Q: What are the two sequences?
A: The target is a DUF2272 domain-containing protein from the Rhizobium/Agrobacterium group, possibly one domain of it: MGPLSERLIDAATQEWEFFGYSSRALNNKWKIGGDEHDPPYRERVQRYWSVVGHPTWDGRTKQPWSGAFISWCFDRADYGSRFEGSAKHSIYIDWIRRGGSADTLDLVDPQSADVEPGDLIWNSRRDETTSNIPQNYTQAIARLQAGDFFISHVDIIVGVGDSEFSSIGGNVSNEDPGGSVTKSTWRINGGRIADPRKSWIGLVKNRG
The binder is a minibinder, and this version is the first incumbent: SLAEAKKVQEELYDPLIELREKYKDELSKLGLKLAYHVQRVPLPGGRAEFFIYIWIREKLPKKFNSDDDDDDGDDDDYY

Co-folded model of the target and the binder:
């Protein structure tokens, strides 16, 4: 694992600790952390928004802040020109897809590569009835190529074991109303993500 | 050490989580929620101070946009 990946994981982990160790287990049991609406978390979210051009927005803002959180982590980790931040996941992922990060970040099919610490895992909603939300890599790429961006979520992978991996993401909670910075645990099989709880539409390999 | 202080901070959240769950239904009937935060303040020599904040506030409406698992996506923005 390279020094950029180590700094990225450390940035995400420090925020997770700040938000009170919010977690989602393999059995879907939740430990609820800090709420985006409450100080000091509300003001912390403002810092995330400021990295993506919304310096007056905070945890009370209507728009989800998960993309801002990821962008902040990359900024904190000093990725420089290797990451181009956005409040919208599909925008910075499309930039990566088009070669913007050169040799550092690379978008692949999550079924084609093992998950590793420092990678980004990209999911849409699990929805068997909606044709507008990508359910796999091929559909997600077709949407990006058509210039049709869509609702999605990204976590940073922070630990990989034999049968599970853990990831940290922003604006994640099962408690109404309020997102947190949460560590989630997901199933793997043979090094590949195998958890049925989400539609895994992309994996960003982190070579830094 | 820093590692020991972080472990203590995490452990201090356990009784706060239990307290919130104990009164969750009763507070929700009143439109309220119990909130908390454990602040860790580093001191010299690897020591730390911990400040525990507990307060009760108005429970906010469900339609606040949160990027949780079950967001229905009624917002047109691609976040």
């Amino acid at each position: 694992m390279g020094p950029l990946s180590e700094r990225l994981i450390d940035a995400a982990t420090q925020e997770w600790e700040f938000f009170g160790y919010s977690s989602r287990a393999l059995n879907n049991k939740w430990k609820i952390g800090g709420d985006e609406h409450d100080p000091p978390y509300r003001e912390r979210v403002q810092r995330y928004w400021s990295v993506v051009g919304h310096p007056t927005w905070d945890g009370r803002t209507k728009q989800p802040w998960s993309g801002a959180f990821i962008s902040w982590c990359f900024d904190r980790a000093d990725y420089g020109s290797r990451f181009e931040g956005s409040a919208k996941h599909s925008i910075y992922i499309d930039w990566i897809r088009r070669g913007g990060s050169a040799d550092t970040l690379d978008l692949v099919d999550p079924q084609s590569a093992d998950v590793e610490p420092g990678d980004l895992i990209w999911n849409s909603r699990r929805d068997e009835t909606t044709s507008n939300i990508p359910q796999n890599y091929t559909q997600a790429i077709a949407r990006l190529q058509a210039g049709d961006f869509f609702i999605s979520h990204v976590d940073i992978i922070v630990g990989v074991g034999d049968s599970e991996f853990s990831s940290i993401g922003g604006n994640v909670s099962n408690e109404d109303p309020g997102g947190s910075v949460t560590k989630s645990t997901w199933r793997i099989n043979g090094g590949r993500i195998a958890d049925p709880r989400k539609s895994w539409i992309g994996l960003v390999k982190n070579r830094g | 050490s820093l590692a020991e202080a972080k472990k203590v901070q995490e452990e201090l959240y356990d009784p706060l989580i239990e307290l919130r769950e104990k009164y969750k239904d009763e507070l929700s009937k009143l439109g309220l929620k119990l909130a908390y935060h454990v602040q860790r303040v580093p001191l010299p020599g690897g020591r730390a101070e911990f400040f525990i904040y507990i307060w009760i506030r108005e429970k906010l409406p469900k339609k606040f946009n949160s990027d949780d698992d079950d967001d229905d996506g009624d917002d047109d923005d691609y976040y």

Q: What does the binding site look like?
A: It mixes acidic residues (the target's Glu17, Asp35, Glu36 and Asp38) with aromatic ones (Tyr21, Tyr41, Trp49) and basic ones (Lys31, Arg125). In the starting model, the binder's helix 1 meets Glu17, Tyr21 and Lys31, its strands face Asp35, Asp38 and Tyr41, and its acidic C-terminal tail reaches Arg125 and Gln63. All of this, poses and outcomes alike, is computer prediction; no assay stands behind it.

Q: Categorise Glu10Asp/Tyr13Val/Asp68Glu: affinity-enhancing, affinity-reducing, or affinity-neutral.
A: Affinity-reducing, by prediction. On helix 1, Glu10 packs on the target's Tyr21 and pairs with its Lys31, while Tyr13 packs on Gly20 and Tyr21. Asp68, in the tail, has no steady contact. The mutant yields no reliable pose, so its contacts can't be read and no single mutation can be blamed. The incumbent stays.

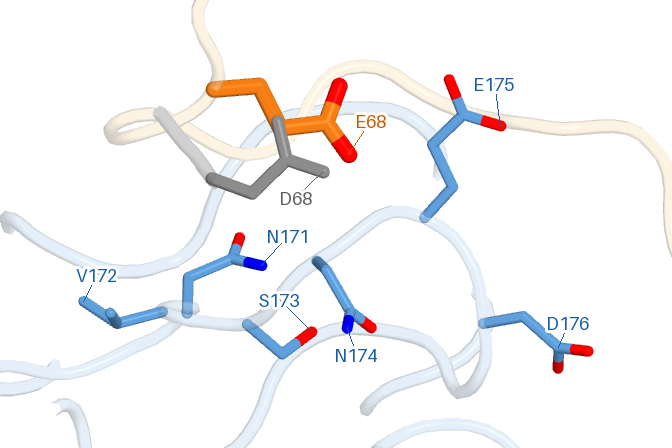
Close-up of Asp68Glu, old side chain gray and new one orange, with the target's Asn171, Val172, Ser173, Asn174, Glu175 and Asp176 in blue. Only one of the repeated predictions is pictured each time, with dashes for its possible hydrogen bonds; only those that persist from model to model count as bonds in the text.

Q: If we make Tyr13Ala/Ala35Leu/Asp77Glu, do we lose affinity?
A: Yes, predicted affinity falls. Tyr13 again gives up its place against the target's Gly20 and Tyr21. Ala35, on strand 1, only grazes Asp38, and Asp77 in the tail touches nothing steadily. The model again fails to settle, so the contacts don't explain the result. The incumbent stays.

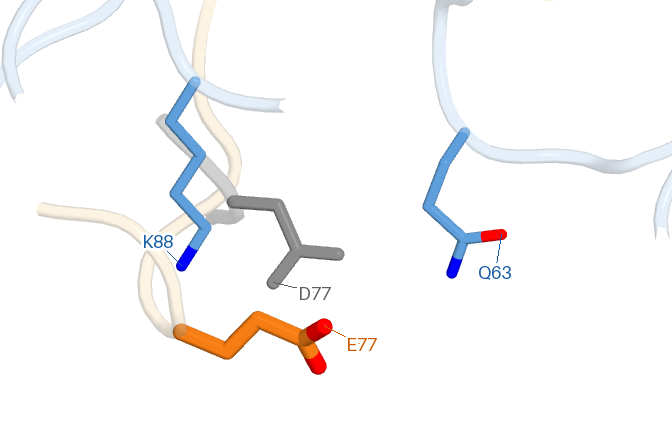
Close-up of Asp77Glu, the variant laid onto the earlier design's pose, with the target's Gln63 and Lys88.

Q: Is Glu10Asn/Tyr13Arg/Asp68Ser a neutral change as far as binding goes?
A: No, it's predicted to be detrimental. The mutations remove an acid that pairs with the target's Lys31 and put a positive Arg on the same helix face. Repulsion from Lys31 may contribute, but without a trustworthy pose that is only an inference. Asp68 has no steady contact to lose. The incumbent stays.

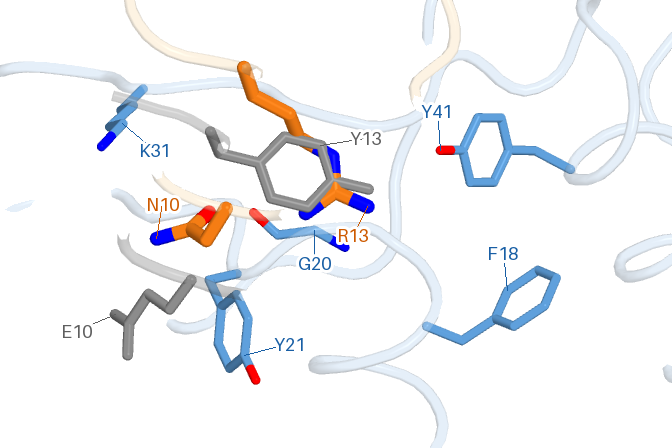
Close-up of Tyr13Arg and Glu10Asn, with the target's Phe18, Gly20, Tyr21, Lys31 and Tyr41.

Q: Does Tyr13Pro/Arg20Ala/Tyr79Val leave binding unchanged?
A: No, predicted binding goes down. Besides Tyr13, this step alters Arg20, which lightly touches the target's Ile32 from helix 1, and Tyr79, which packs on Gln63, Pro64 and Lys88 from the end of the tail. No dependable pose emerges. Proline tends to disrupt helices, so Pro13 is a plausible culprit, though not an isolated one. The incumbent stays.

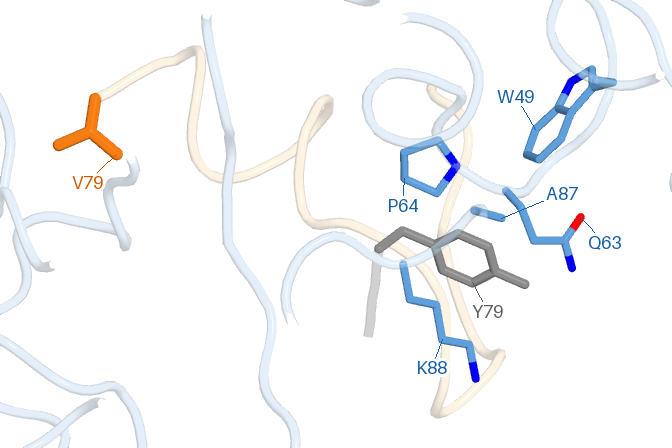
Close-up of Tyr79Val, the variant laid onto the earlier design's pose, with the target's Trp49, Gln63, Pro64, Ala87 and Lys88.

Q: Categorise Glu10Gln/Arg20Gln/Ser66Asn: affinity-enhancing, affinity-reducing, or affinity-neutral.
A: Affinity-neutral, by prediction. Gln10 still packs on the target's Tyr21 but loses the charge pairing with Lys31. Gln20 grazes Ile32 just as Arg20 does. In the loop after strand 3, Ser66 trades a hydrogen bond to Asn171 for Asn66 packing on Arg125. The pose shifts, and Tyr13 gains hydrogen bonds to Tyr41 and the backbone of Phe18, which may offset the losses. The incumbent stays.

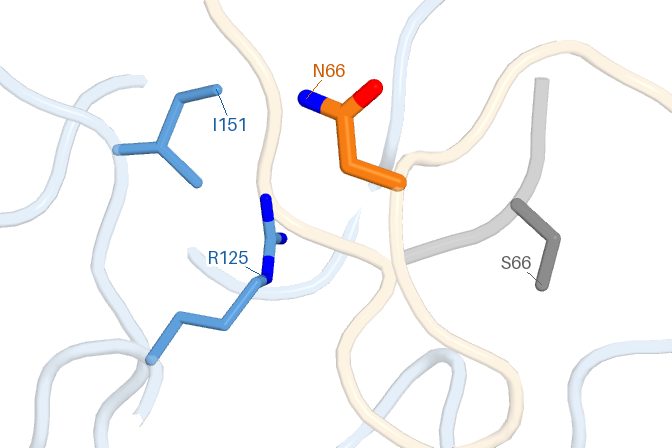
Close-up of Ser66Asn, the old binder laid onto the new pose, with the target's Arg125 and Ile151.

Q: If we make Gln9Leu/Glu10Ser/Leu60Phe, do we lose affinity?
A: Yes, affinity is predicted to fall. Gln9 and Glu10 both pack on the target's Tyr21 from helix 1, and Glu10 also pairs with Lys31. Leu60, in a loop, packs on His37. The new pose is unreliable, but Leu9 and Ser10 together strip polar reach from the helix, which may hurt. The incumbent stays.

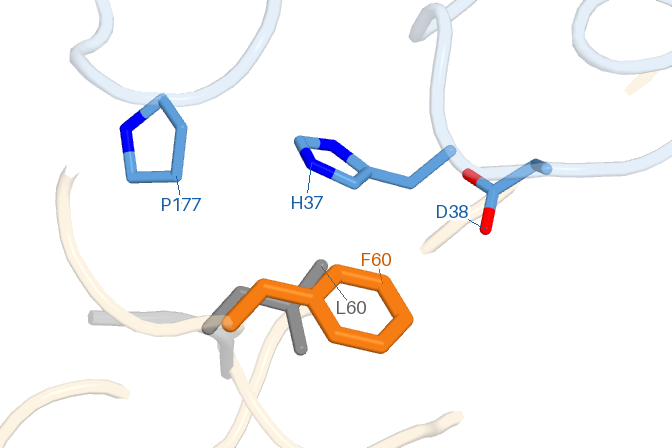
Close-up of Leu60Phe, with the target's His37, Asp38 and Pro177.

Q: Is Tyr13Thr/Tyr36Phe/Asp71Asn a neutral change as far as binding goes?
A: No, it's predicted to be beneficial, and by a large margin. Thr13 keeps only the packing on the target's Gly20. On strand 1, Tyr36 grazes Ile32 and Tyr41, whereas Phe36 packs on Gly33. In the tail, Asp71 gives up a backbone hydrogen bond to Arg125, and Asn71 packs on Ile151.

The pose shifts too: the binder's Arg20 side chain now hydrogen-bonds to the backbone of Ile32 and Gly33, and Ile17 packs on Ile32, while Glu10 loses Lys31. Dropping the hydroxyl at position 36 may suit apolar packing, but the three mutations aren't separated. All three carry forward in the new incumbent.

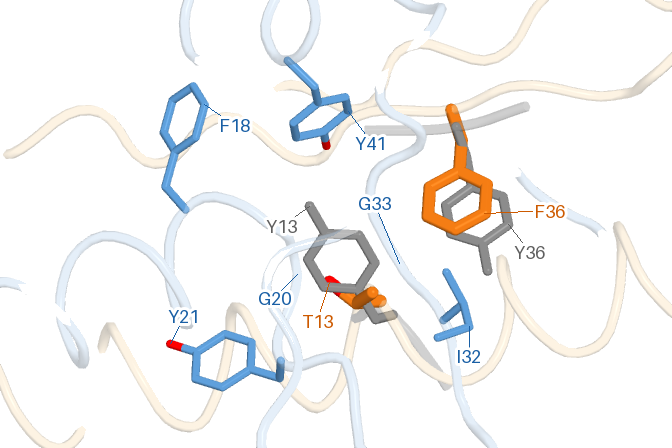
Close-up of Tyr13Thr and Tyr36Phe, with the target's Phe18, Gly20, Tyr21, Ile32, Gly33 and Tyr41.

Q: On that incumbent, does Ile17Trp/Asp67Phe/Asp76Leu leave binding unchanged?
A: Yes, it's predicted to be unchanged. On helix 1, Ile17 packs on the target's Ile32 and Gly33; Trp17 packs on Lys31 instead. In the tail, Phe67 loses Asp67's salt bridge with Arg24, while Leu76 gains packing on Ile151. Elsewhere, the binder's Lys24 pairs with Glu175, but its Lys63 loses contact with Glu36 and Thr61. Gains and losses may simply cancel. The incumbent stays.

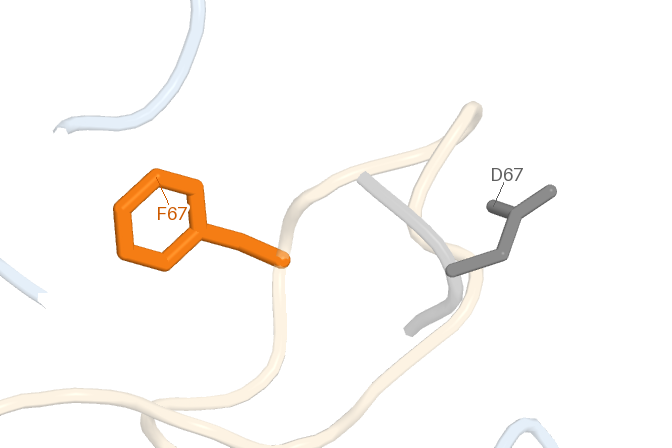
Close-up of Asp67Phe, the old binder laid onto the new pose, with no target residue near enough to be drawn.

Q: Categorise Phe36Ala/Phe64Gln/Asp69Leu: affinity-enhancing, affinity-reducing, or affinity-neutral.
A: Affinity-reducing, by prediction. Ala36 loses the packing on the target's Gly33, though its backbone hydrogen-bonds to Tyr41. In the loop, Gln64 loses Phe64's packing on Pro64 and Arg125, and Leu69 loses light touches on Arg125 and Lys198. Giving up two aromatic side chains probably costs apolar contact, though the step can't say which matters more. The incumbent stays.

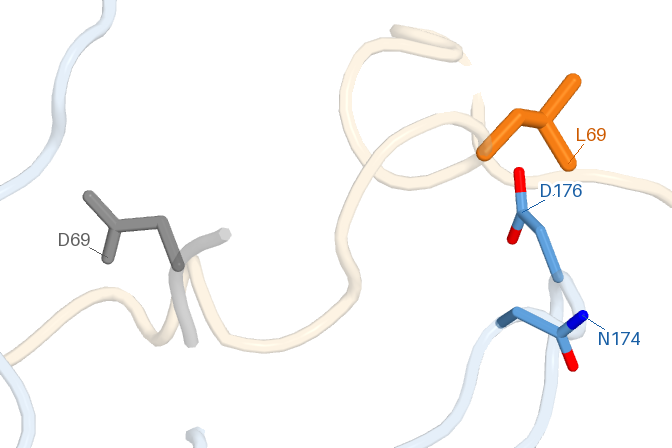
Close-up of Asp69Leu, the old binder laid onto the new pose, with the target's Asn174 and Asp176.

Q: If we make Glu10Gln/Phe51Pro/Asp74Gly, do we lose affinity?
A: No, we're predicted to gain it. Gln10 packs on the target's Tyr21 as Glu10 does, and the pairing with Lys31 is already absent from the incumbent. Positions 51 and 74, both in loops, touch nothing before or after. Nearby, Ala35 now packs on Asp38, His37 on Phe18, and the backbone of Phe36 hydrogen-bonds to Tyr41. Pro51 may stiffen its loop, but the contacts don't show which mutation helps. All three carry forward.

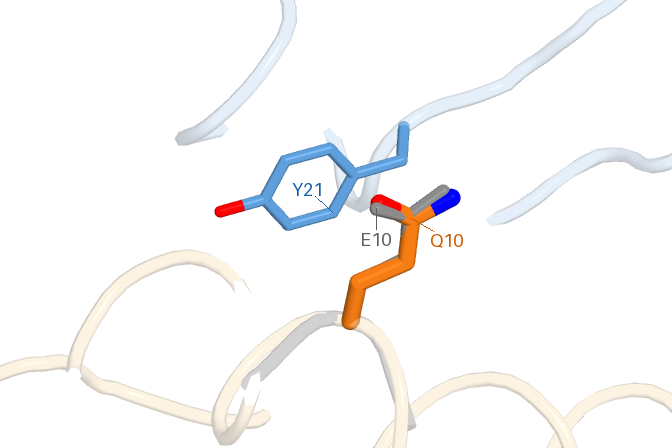
Close-up of Glu10Gln, with the target's Tyr21.

Q: Is Leu60Pro/Phe64Pro a neutral change as far as binding goes?
A: No, it's predicted to be beneficial. Both positions lie in the loop after strand 3. Pro60 still packs on the target's His37, while Pro64 loses Phe64's packing on Lys62. On strand 1, the binder's Lys33 now packs on Asp38 and Arg40 hydrogen-bonds to Tyr21, though Trp55 lets go of Asp38 and Arg57 sits near the like-charged Arg42. A stiffer loop is a possible reason, not a proven one. Both prolines carry forward.

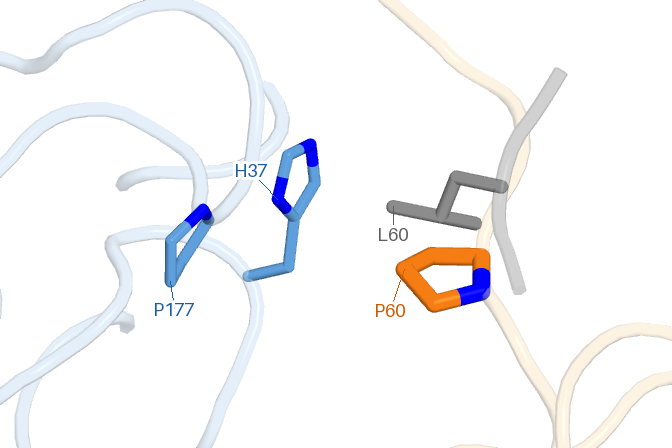
Close-up of Leu60Pro, with the target's His37 and Pro177.

Q: Does Gln9Ile/Pro60Glu leave binding unchanged?
A: No, predicted binding goes down, and sharply. Gln9 packs on the target's Tyr21 and hydrogen-bonds to it; Ile9 only brushes it. Glu60 swaps the packing on His37 for salt bridges with Arg42 and Arg60. The pose shifts, and Lys6, Thr13 and Ile17 each lose a contact. Ile cannot make Gln's side-chain hydrogen bond, which probably hurts, but Glu60's share is unknown. The incumbent stays.

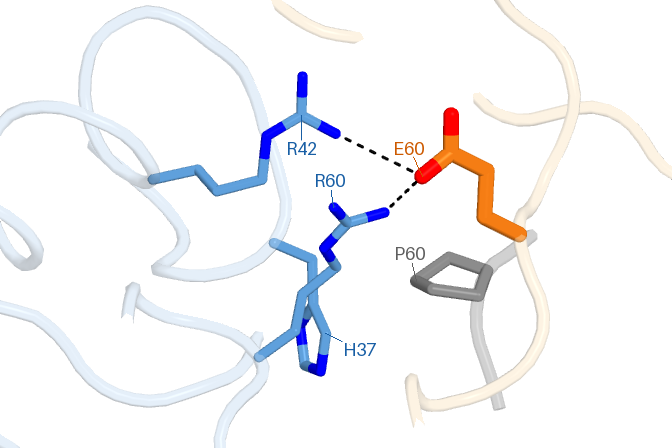
Close-up of Pro60Glu, with the target's His37, Arg42 and Arg60.

Q: Categorise Gln10Glu/Ser66Asp: affinity-enhancing, affinity-reducing, or affinity-neutral.
A: Affinity-neutral, by prediction. Glu10 keeps the packing on the target's Tyr21 and regains a salt bridge with Lys31. Asp66, in the loop, loses the backbone hydrogen bond that Ser66 makes to Arg125. One may offset the other, and the pose shifts as well. The incumbent stays.

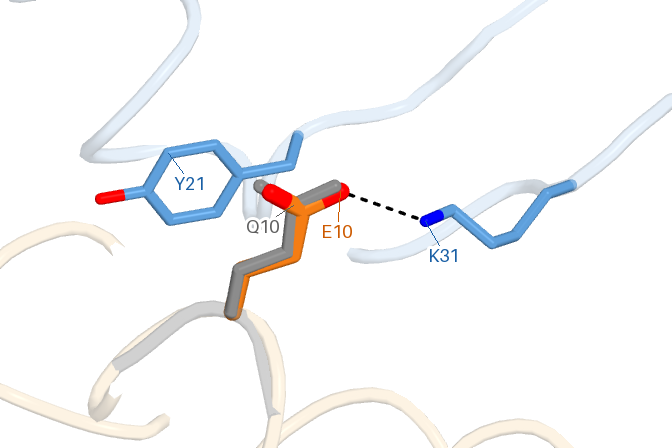
Close-up of Gln10Glu, with the target's Tyr21 and Lys31.

Q: If we make Asn65Thr/Asp69Phe/Tyr79Ile, do we lose affinity?
A: No, affinity is predicted to hold. Yet Tyr79 gives up broad packing on the target's Trp49, Gln63, Pro64, Ala87 and Lys88, and Ile79 touches nothing steadily. Asn65 and Asp69 lose only faint contacts, and Tyr78 leaves Phe150. The contacts alone don't explain the level result; perhaps the tail's packing contributes little. The incumbent stays.

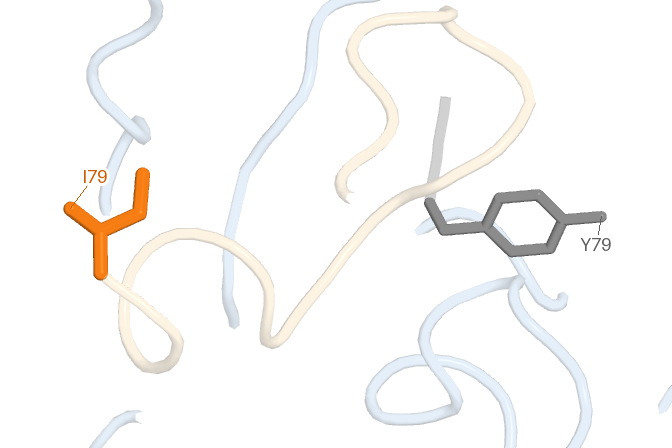
Close-up of Tyr79Ile, the old binder laid onto the new pose, with no target residue near enough to be drawn.

Q: Is Ile17Met/Lys33Ile/Asp68Ser a neutral change as far as binding goes?
A: No, it's predicted to be strongly detrimental. On strand 1, Lys33 forms salt bridges with the target's Asp35 and Asp38; Ile33 merely grazes Asp176. Met17 still packs on Ile32, with Lys31 replacing Gly33, and position 68 touches nothing either way. The binder's Arg57 and Lys59 pick up salt bridges with Asp35 and Asp176, but not enough to compensate. Losing the positive charge at 33 is the likeliest reason, though it isn't isolated. The incumbent stays.

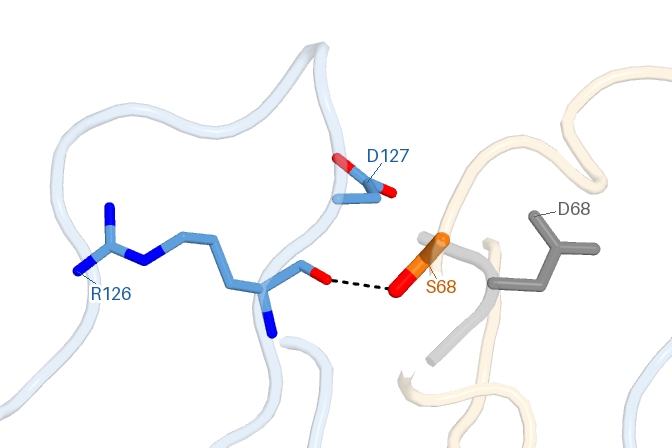
Close-up of Asp68Ser, the old binder laid onto the new pose, with the target's Arg126 and Asp127.

Q: Does Lys33Tyr/Arg40Asn/Asn65Tyr leave binding unchanged?
A: No, predicted binding goes down. Tyr33 hydrogen-bonds to the target's Asp38 and packs on it and Pro177, but the salt bridges with Asp35 and Asp38 are gone. Also on strand 1, Asn40 loses Arg40's salt bridge with Glu17 and hydrogen bond to Tyr21. Tyr65 makes no steady contact. Removing two positive charges from an acidic site probably hurts, though their shares can't be separated. The incumbent stays.

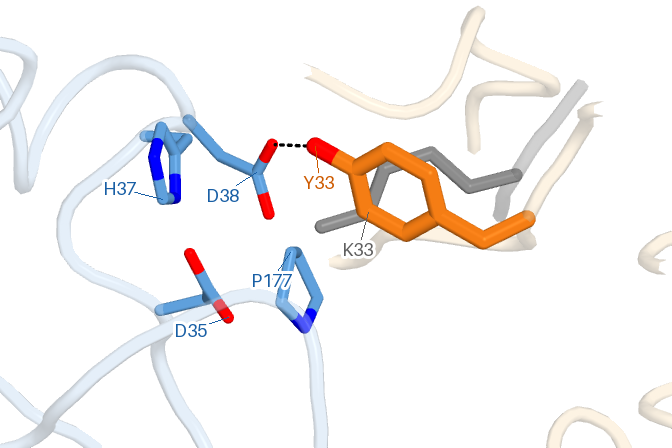
Close-up of Lys33Tyr, with the target's Asp35, His37, Asp38 and Pro177.

Q: Which design is the best overall?
A: The one carrying Glu10Gln, Tyr13Thr, Tyr36Phe, Phe51Pro, Leu60Pro, Phe64Pro, Asp71Asn and Asp74Gly, predicted to be far better than the start: SLAEAKKVQQELTDPLIELREKYKDELSKLGLKLAFHVQRVPLPGGRAEFPIYIWIREKPPKKPNSDDDDNDGGDDDYY

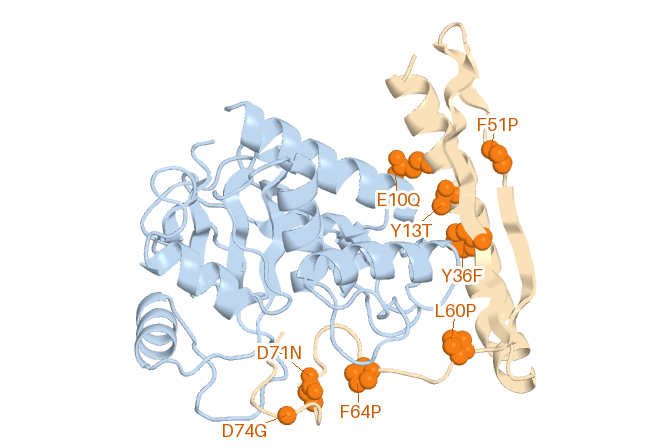
The whole final complex, target pale blue and binder pale orange, with the side chains that differ from the start as orange spheres.

Q: What does this target want from a binder?
A: The predictions favor positive charge on strand 1. Lys33 faces the target's Asp35 and Asp38, and Arg40 faces Glu17; both steps that replace Lys33 lose affinity. Lys6, Arg57 and Lys63 also meet acidic residues, but they are never mutated, so their importance is untested.

On helix 1, position 9 favors a polar side chain that can hydrogen-bond to Tyr21: Leu and Ile both appear in losing steps. Position 10 accepts Gln or Glu. Thr at 13 appears in the large gain, while Val, Ala, Arg and Pro all appear in losses, so small size alone isn't a safe rule. Ile17 packs well, but Trp is tolerated there in one step. Arg20 is worth keeping for its hydrogen bonds to the backbone of Ile32 and Gly33.

Phe36 looks better than Ala for packing on Gly33, and the prolines at 51, 60 and 64 come with gains, always alongside other mutations. The tail looks forgiving, since Tyr79Ile costs nothing in its step. What to avoid is stripping charge from strand 1, putting a greasy residue at position 9, or placing proline within helix 1, with the last the least certain.